The target was the heat shock protein HspQ from Pectobacterium atrosepticum. Its site combined strands, loops and short helical segments, with nonpolar side chains lying among acidic and other polar groups.

Target sequence: MIISKFGLGQQIRHKLLGFPGVIIDIDPEYSLETPTWEEISGNDTPRSEPWYHVVMEDNEGQPMHTYLAEAHLMKEELSEHDHPSLNELAEVIQRRAPQLRH

Starting minibinder, 91 residues: MSQEEINRLGEEKMKEIVEKYKKKAEENPKLREIFDEIREEAKGKPGGYQLFLKKMEEHPEEFEEVKEDVQKDIMKVMKIVKELREELENQ

The two are predicted to dock like this:
Amino acid sequence: MIISKFGLGQQIRHKLLGFPGVIIDIDPEYSLETPTWEEISGNDTPRSEPWYHVVMEDNEGQPMHTYLAEAHLMKEELSEHDHPSLNELAEVIQRRAPQLRH
Amino acid sequence: MSQEEINRLGEEKMKEIVEKYKKKAEENPKLREIFDEIREEAKGKPGGYQLFLKKMEEHPEEFEEVKEDVQKDIMKVMKIVKELREELENQ
Repeated sequence: MIISKFGLGQQIRHKLLGFPGVIIDIDPEYSLETPTWEEISGNDTPRSEPWYHVVMEDNEGQPMHTYLAEAHLMKEELSEHDHPSLNELAEVIQRRAPQLRH
Repeated sequence: MSQEEINRLGEEKMKEIVEKYKKKAEENPKLREIFDEIREEAKGKPGGYQLFLKKMEEHPEEFEEVKEDVQKDIMKVMKIVKELREELENQ
């Protein structure tokens, strides 16, 4: 079992893009069929380290699902006043994460 | 649209971002040189987002004035590509 740096419902920020998000699921390695790991080549992150499903807020505060390597994330305590929807999502996931899976 | 067509659209939109900011940097020769590097290094390769972000990380002072706008433009392209991929997966 690969030990991940971040957990379900954790609030984070993308180190390079600067946008905030909340982790909703964790893969121990790159697991998508599309795009394949090879199609995102040119990044420095290895295939065999944790990759995260993250709900990020876009430019207009709308949720967008993203798939991000551990190396690109940093811990961030998001202000409830600036990011009320992400704070609510984080709380829900921290309470219900096992119950959201089938 | 196929996955290959979606990847090509993302590549085209990243190319548009490079040209937009290269044009805005007419009086900044160092920044224009960096954009030329991005264009040449991305030639024939998918996923130019990471290359662009890498160059911004390597040249923080040169990108200072445009960084936030570039980040917003890149996020828009990521959103378009993600939405198209979700539609493909839902067929």

The starting binder met the site mainly through helix 4, which touched target L16, L17, F19, D58, N59, M64 and H65, with further contacts from helices 1 and 3. Structures and outcomes alike were computed rather than measured, each effect reflecting a model's assessment of the interface. Each design was made from the best one so far, called the incumbent, and compared with it.

## Design 1: positions 50 and 71

The binder with Q to F at both positions 50 and 71 was predicted to be a far weaker hit than the incumbent. In helix 3, Q50 had rested against target N43. In helix 4, Q71 had touched target L17 and hydrogen-bonded to the backbone of target L16. Phenylalanine cannot form that side-chain bond, but the variant could not be placed reliably, and neither mutation could be blamed alone.

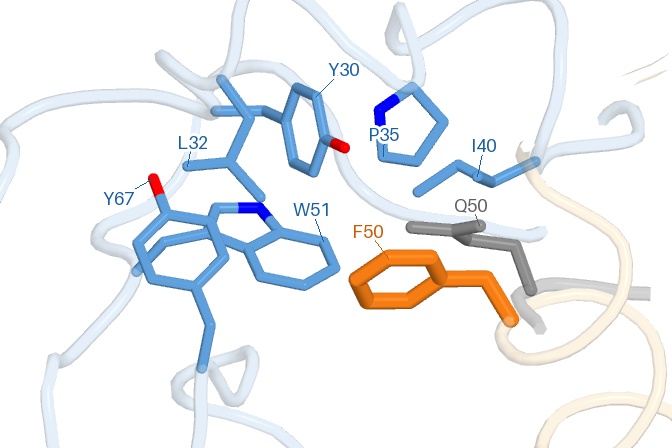
Q to F at position 50 is shown near target Y30, P35, I40 and Y67, with the old binder overlaid on the new pose, the old side chain gray, the new one orange and target residues blue. Throughout, dashed lines are the polar contacts of just the one model drawn; a bond that most other predictions lack is treated as absent in the text.

## Design 2: positions 78 and 82

With M to K at position 78 and K to N at position 82, computed affinity declined sharply relative to the incumbent. These helix 4 positions had contacted target L17 and H65, respectively. No dependable binding arrangement emerged. A charge beside the target's leucine may have been costly, although this pair did not isolate it.

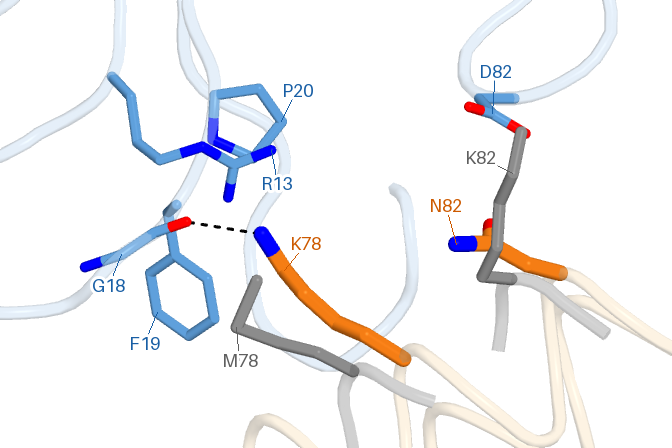
M to K at position 78 and K to N at position 82 are shown near target R13, F19 and P20, with the old binder overlaid on the new pose.

## Design 3: positions 3, 72, 74 and 85

This variant carried Q to N at position 3, K to L at 72, I to L at 74 and R to I at 85. Set against the incumbent, it was a far weaker predicted binder. Binder Q3 had only grazed the target, whereas K72, I74 and R85 had lain against target N59, L17 and P35, respectively. The new placement was too uncertain to reveal which change mattered.

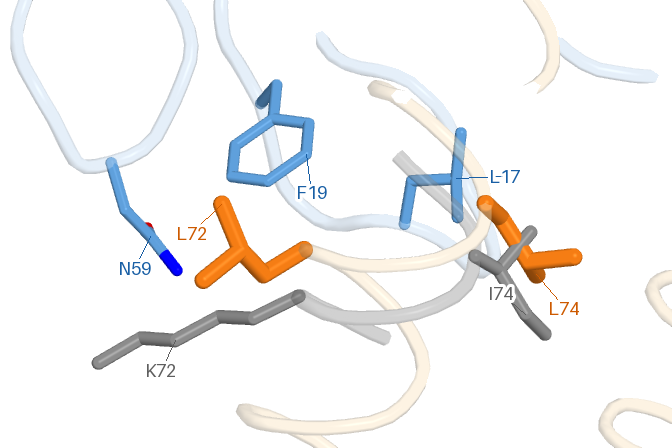
K to L at position 72 and I to L at position 74 are shown with target L17, F19 and N59.

## Design 4: positions 11, 34, 51 and 82

The binder with E to D at position 11, I to V at 34, L to I at 51 and K to N at 82 was a stronger predicted hit than the incumbent. In helix 3, I51 met target G42, where leucine had made no lasting contact. Binder K82 had touched and hydrogen-bonded to target H65, and the shorter N82 bonded to that residue's backbone, a role well suited to an amide. Positions 11 and 34 had no steady contact before or after. Credit could not be divided, and all four mutations were carried forward.

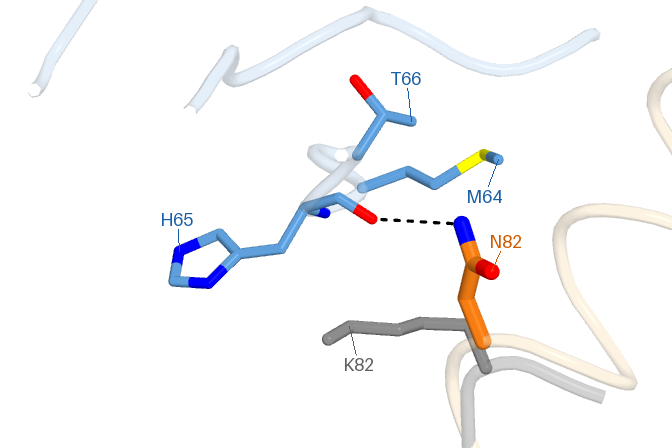
K to N at position 82 is shown with target M64, H65 and T66.

## Design 5: position 58

In silico, E to K at position 58 improved affinity slightly over the incumbent, and the mutation was kept. Neither side chain at this helix 3 position held a steady target contact, although binder P46 gained one with target P35. Lysine may have better complemented the acidic target at a distance.

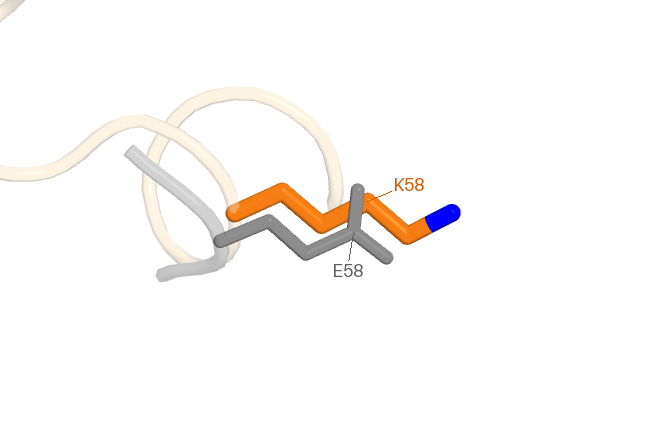
E to K at position 58 is shown, with no target residue close enough to draw.

## Design 6: positions 3 and 78

The variant with Q to L at position 3 and M to K at position 78, set against the incumbent, was modelled as a much weaker binder. Binder Q3 had touched target T34, and binder M78 had nestled against target L17 and M64. The variant had no reliable placement. Lysine at 78, shared with design 2, was a plausible cause but was again accompanied by another change.

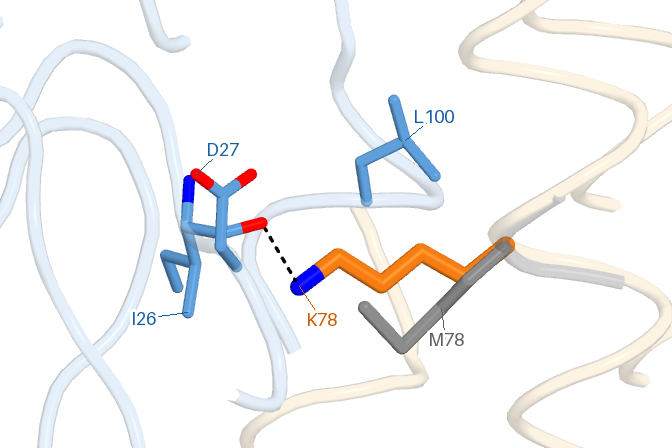
M to K at position 78 is shown near target I26, D27 and L100, with the old binder overlaid on the new pose.

## Design 7: positions 54 and 72

The binder with K to M at position 54 and K to I at position 72 was a weaker predicted hit than the incumbent. Binder M54 settled against target N43, D44 and T45, where lysine had only brushed the surface. However, I72 largely lost the contact with target N59, and binder A42 and P46 lost backbone hydrogen bonds to target S41. These losses may have outweighed the gains, which included a salt bridge from binder K58 to target D44.

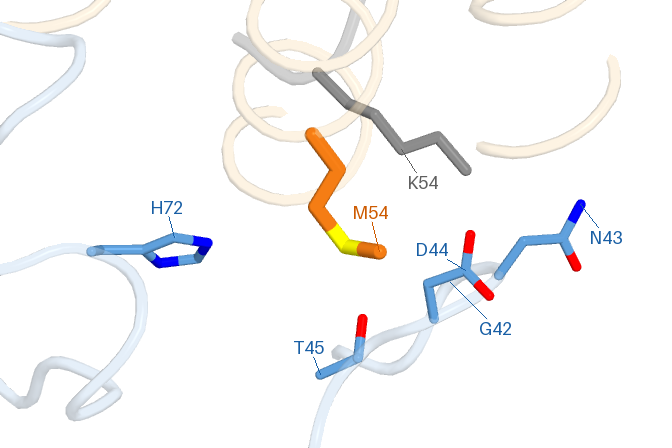
K to M at position 54 is shown with target G42, N43, D44, T45 and H72.

## Design 8: position 78

With M to K at position 78 alone, computed affinity fell steeply relative to the incumbent. Methionine's contacts with target L17 and M64 gave way to an ill-defined complex. This mutation was therefore sufficient for a large loss, probably because those nonpolar side chains could not compensate for removing a charged group from water.

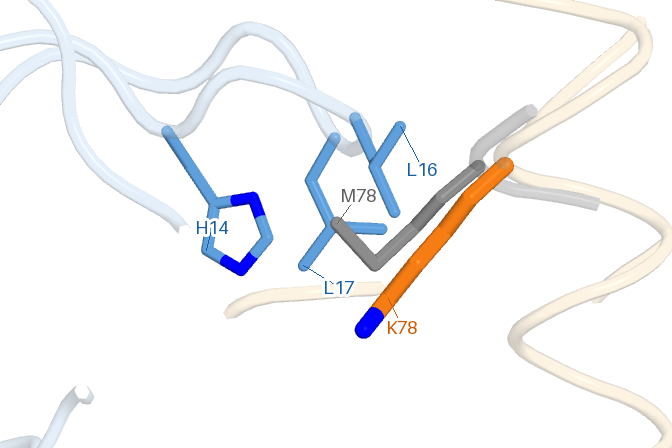
M to K at position 78 is shown near target H14, L16 and L17, with the old binder overlaid on the new pose.

## Design 9: position 71

The variant with Q to Y at position 71, set against the incumbent, was predicted to bind far more weakly. Glutamine had hydrogen-bonded to the backbone of target L16 while lying against target L17, whereas tyrosine yielded no trustworthy arrangement. Consistent with design 1, a rigid aromatic ring seemed unable to replace a slender amide so close to the target backbone.

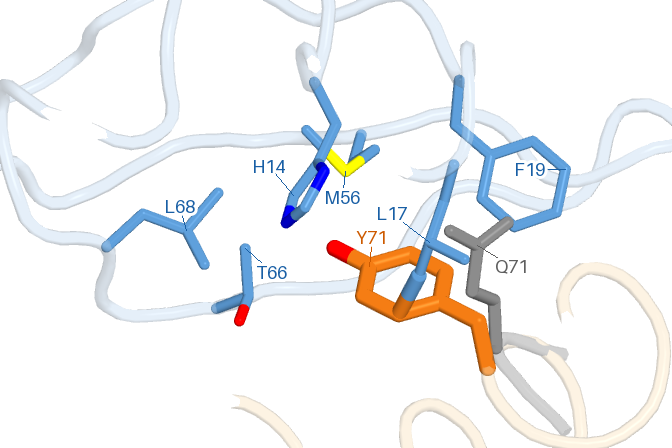
Q to Y at position 71 is shown near target H14, L17, F19 and T66, with the old binder overlaid on the new pose.

## Design 10: position 27

The binder with E to N at position 27 was predicted to be a comparable hit to the incumbent, and was not adopted. This loop position made no steady target contact in either form. Elsewhere, binder K45 and E86 gained contacts with target S41 and H65, respectively, while binder A42 lost its bond to target S41.

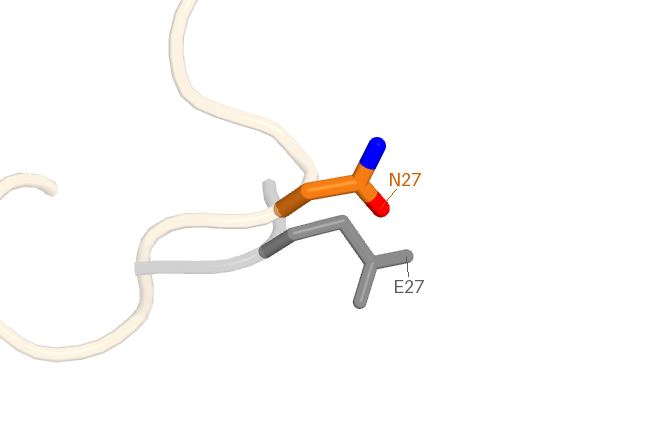
E to N at position 27 is shown, with no target residue close enough to draw.

## Design 11: position 3

In silico, affinity with Q to L at position 3 declined relative to the incumbent. Both side chains touched target T34 from helix 1, so the local contact did not explain the result. Binder A42, P46 and I51 lost interactions with target S41, which may have outweighed new hydrogen bonds to target N43 and H72.

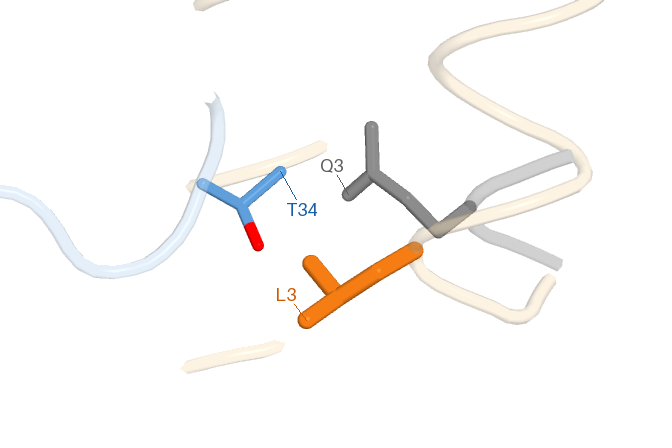
Q to L at position 3 is shown with target T34.

## Design 12: positions 43 and 48

The variant with K to E at position 43 and G to I at position 48, set against the incumbent, was a stronger predicted binder. Loop position 43 had no steady target contact in either form. In helix 3, G48 had grazed target S41, and I48 made no lasting contact. The binder shifted, giving up contacts from its A42 and P46, while its N7 came against target W37 and hydrogen-bonded to the backbones of target P35 and W37. The benefit therefore appeared indirect, and both mutations were carried forward.

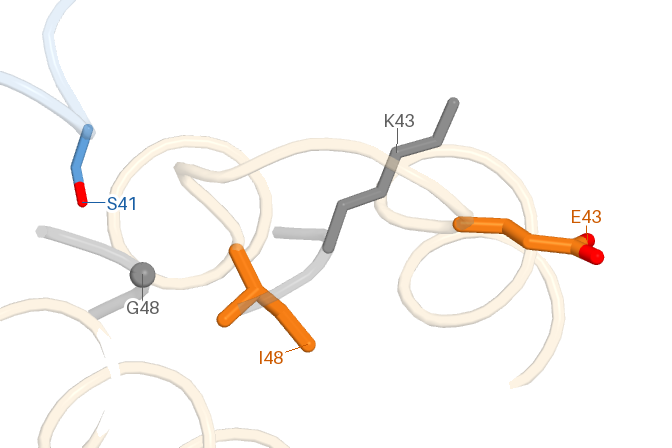
G to I at position 48 and K to E at position 43 are shown with target S41.

## Design 13: positions 47, 74, 81 and 86

The binder with G to H at position 47, I to Y at 74, V to Y at 81 and E to T at 86 was a far weaker predicted hit than the incumbent. Binder H47 gained contacts around target E39, Y74 still touched target L17, and T86 lost a marginal contact with target H65. Binder V81 had rested on target W37, but Y81 only brushed target P35. The pose shifted and binder N7 lost its bonds to the target backbone, suggesting that the larger side chains together spoiled the fit around target W37.

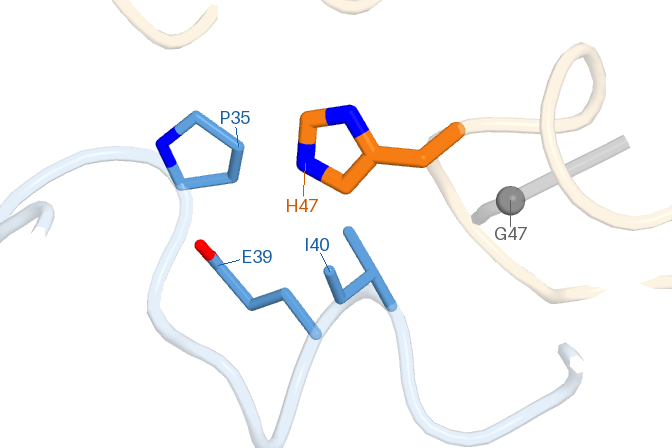
G to H at position 47 is shown near target P35, E39 and I40, with the old binder overlaid on the new pose.

## Design 14: positions 72, 76, 77 and 79

With K to V at position 72, K to T at 76, V to H at 77 and K to H at 79, computed affinity dropped greatly relative to the incumbent. Along helix 4, positions 72 and 76 drew away from target N59, and position 77 lost target W37. Binder H79 still touched target M64 but lacked lysine's salt bridge to target D58, as expected of a mostly neutral side chain. The binder also shifted, and any of these losses could have contributed.

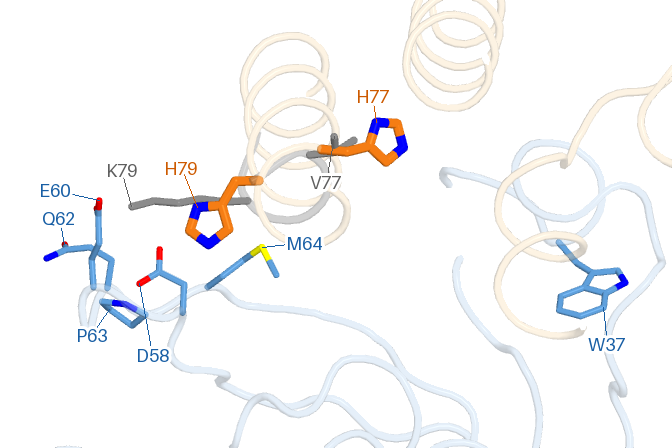
K to H at position 79 and V to H at position 77 are shown with target W37, D58, E60 and M64.

## Design 15: position 16

The variant with E to K at position 16, set against the incumbent, was modelled as a weaker binder. Neither residue contacted the target steadily from helix 1, yet the pose moved, and binder N7 traded its bonds to the backbones of target P35 and W37 for one to target T34. Local contacts did not explain the movement.

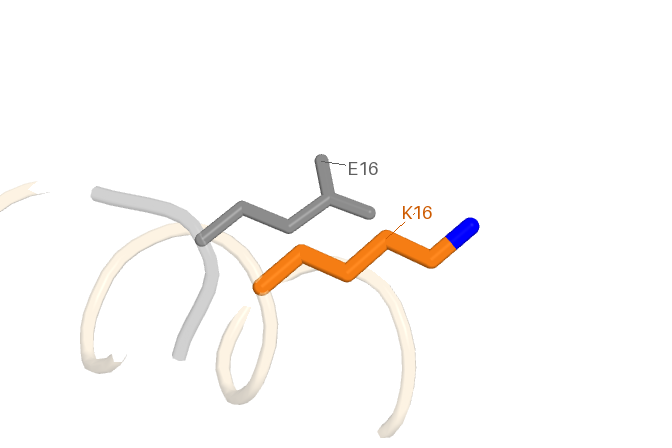
E to K at position 16 is shown, with no target residue close enough to draw.

## Design 16: positions 49 and 71

The binder with Y to F at position 49 and Q to K at position 71 was a weaker predicted hit than the incumbent. Binder F49 kept tyrosine's contacts with target W37 and E38 and added target L17. Binder K71 touched target L17 and F19 but lacked the bond to the backbone of target L16. That loss was a plausible cause, although the salt bridge from binder K54 to target D44 and the bond from binder N82 to target H65 also disappeared.

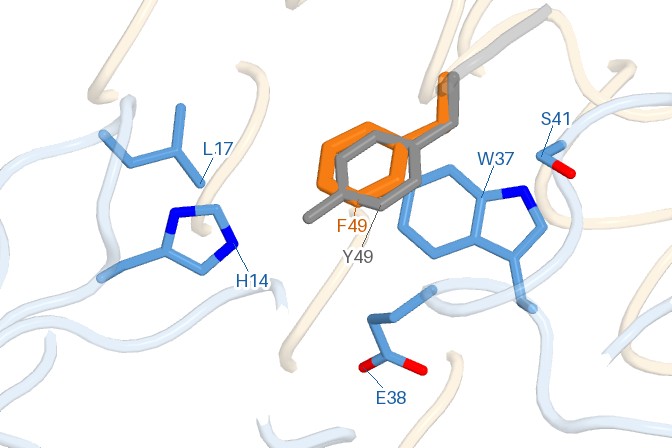
Y to F at position 49 is shown with target H14, L17, W37, E38 and S41.

## What the predictions favored

Design 12 was the best overall, with predicted binding far better than the start and a moderately confident interface. It carried E to D at position 11, I to V at 34, K to E at 43, G to I at 48, L to I at 51, E to K at 58 and K to N at 82.

Final sequence: MSQEEINRLGDEKMKEIVEKYKKKAEENPKLREVFDEIREEAEGKPGIYQIFLKKMEKHPEEFEEVKEDVQKDIMKVMKIVNELREELENQ

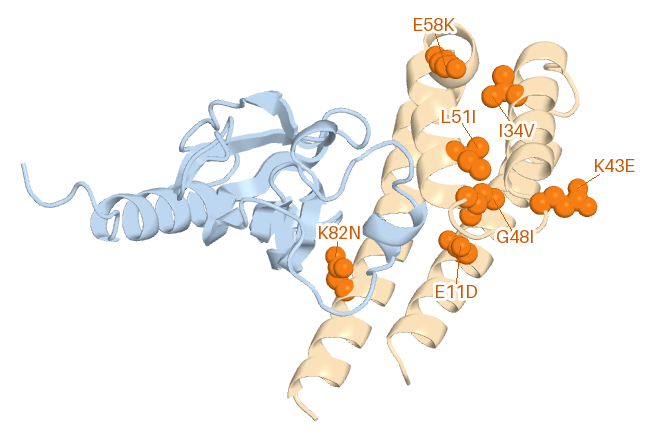
The final complex is shown with the target pale blue, the binder pale orange and side chains that differ from the start as orange spheres.

The predictions favored a nonpolar binder face, formed by L53, I74, M75 and M78, against target L16, L17, F19 and M64. Target W37 was surrounded by binder M14, Y49, V77 and V81 and hydrogen-bonded by binder D11. Amide side chains at binder positions 7, 71 and 82 bonded to the target backbone, while binder K54, K79 and R85 paired with target D44, D58 and E38, respectively.

Many of these roles were not tested singly, and the clearest evidence supported keeping methionine at 78 and glutamine at 71. The predictions disfavored lysine at 78, an aromatic ring at 71 and, less severely, leucine at 3 or lysine at 16. They also went against combinations that loosened the fit around target W37 or removed the salt bridge to target D58, even when new contacts formed elsewhere.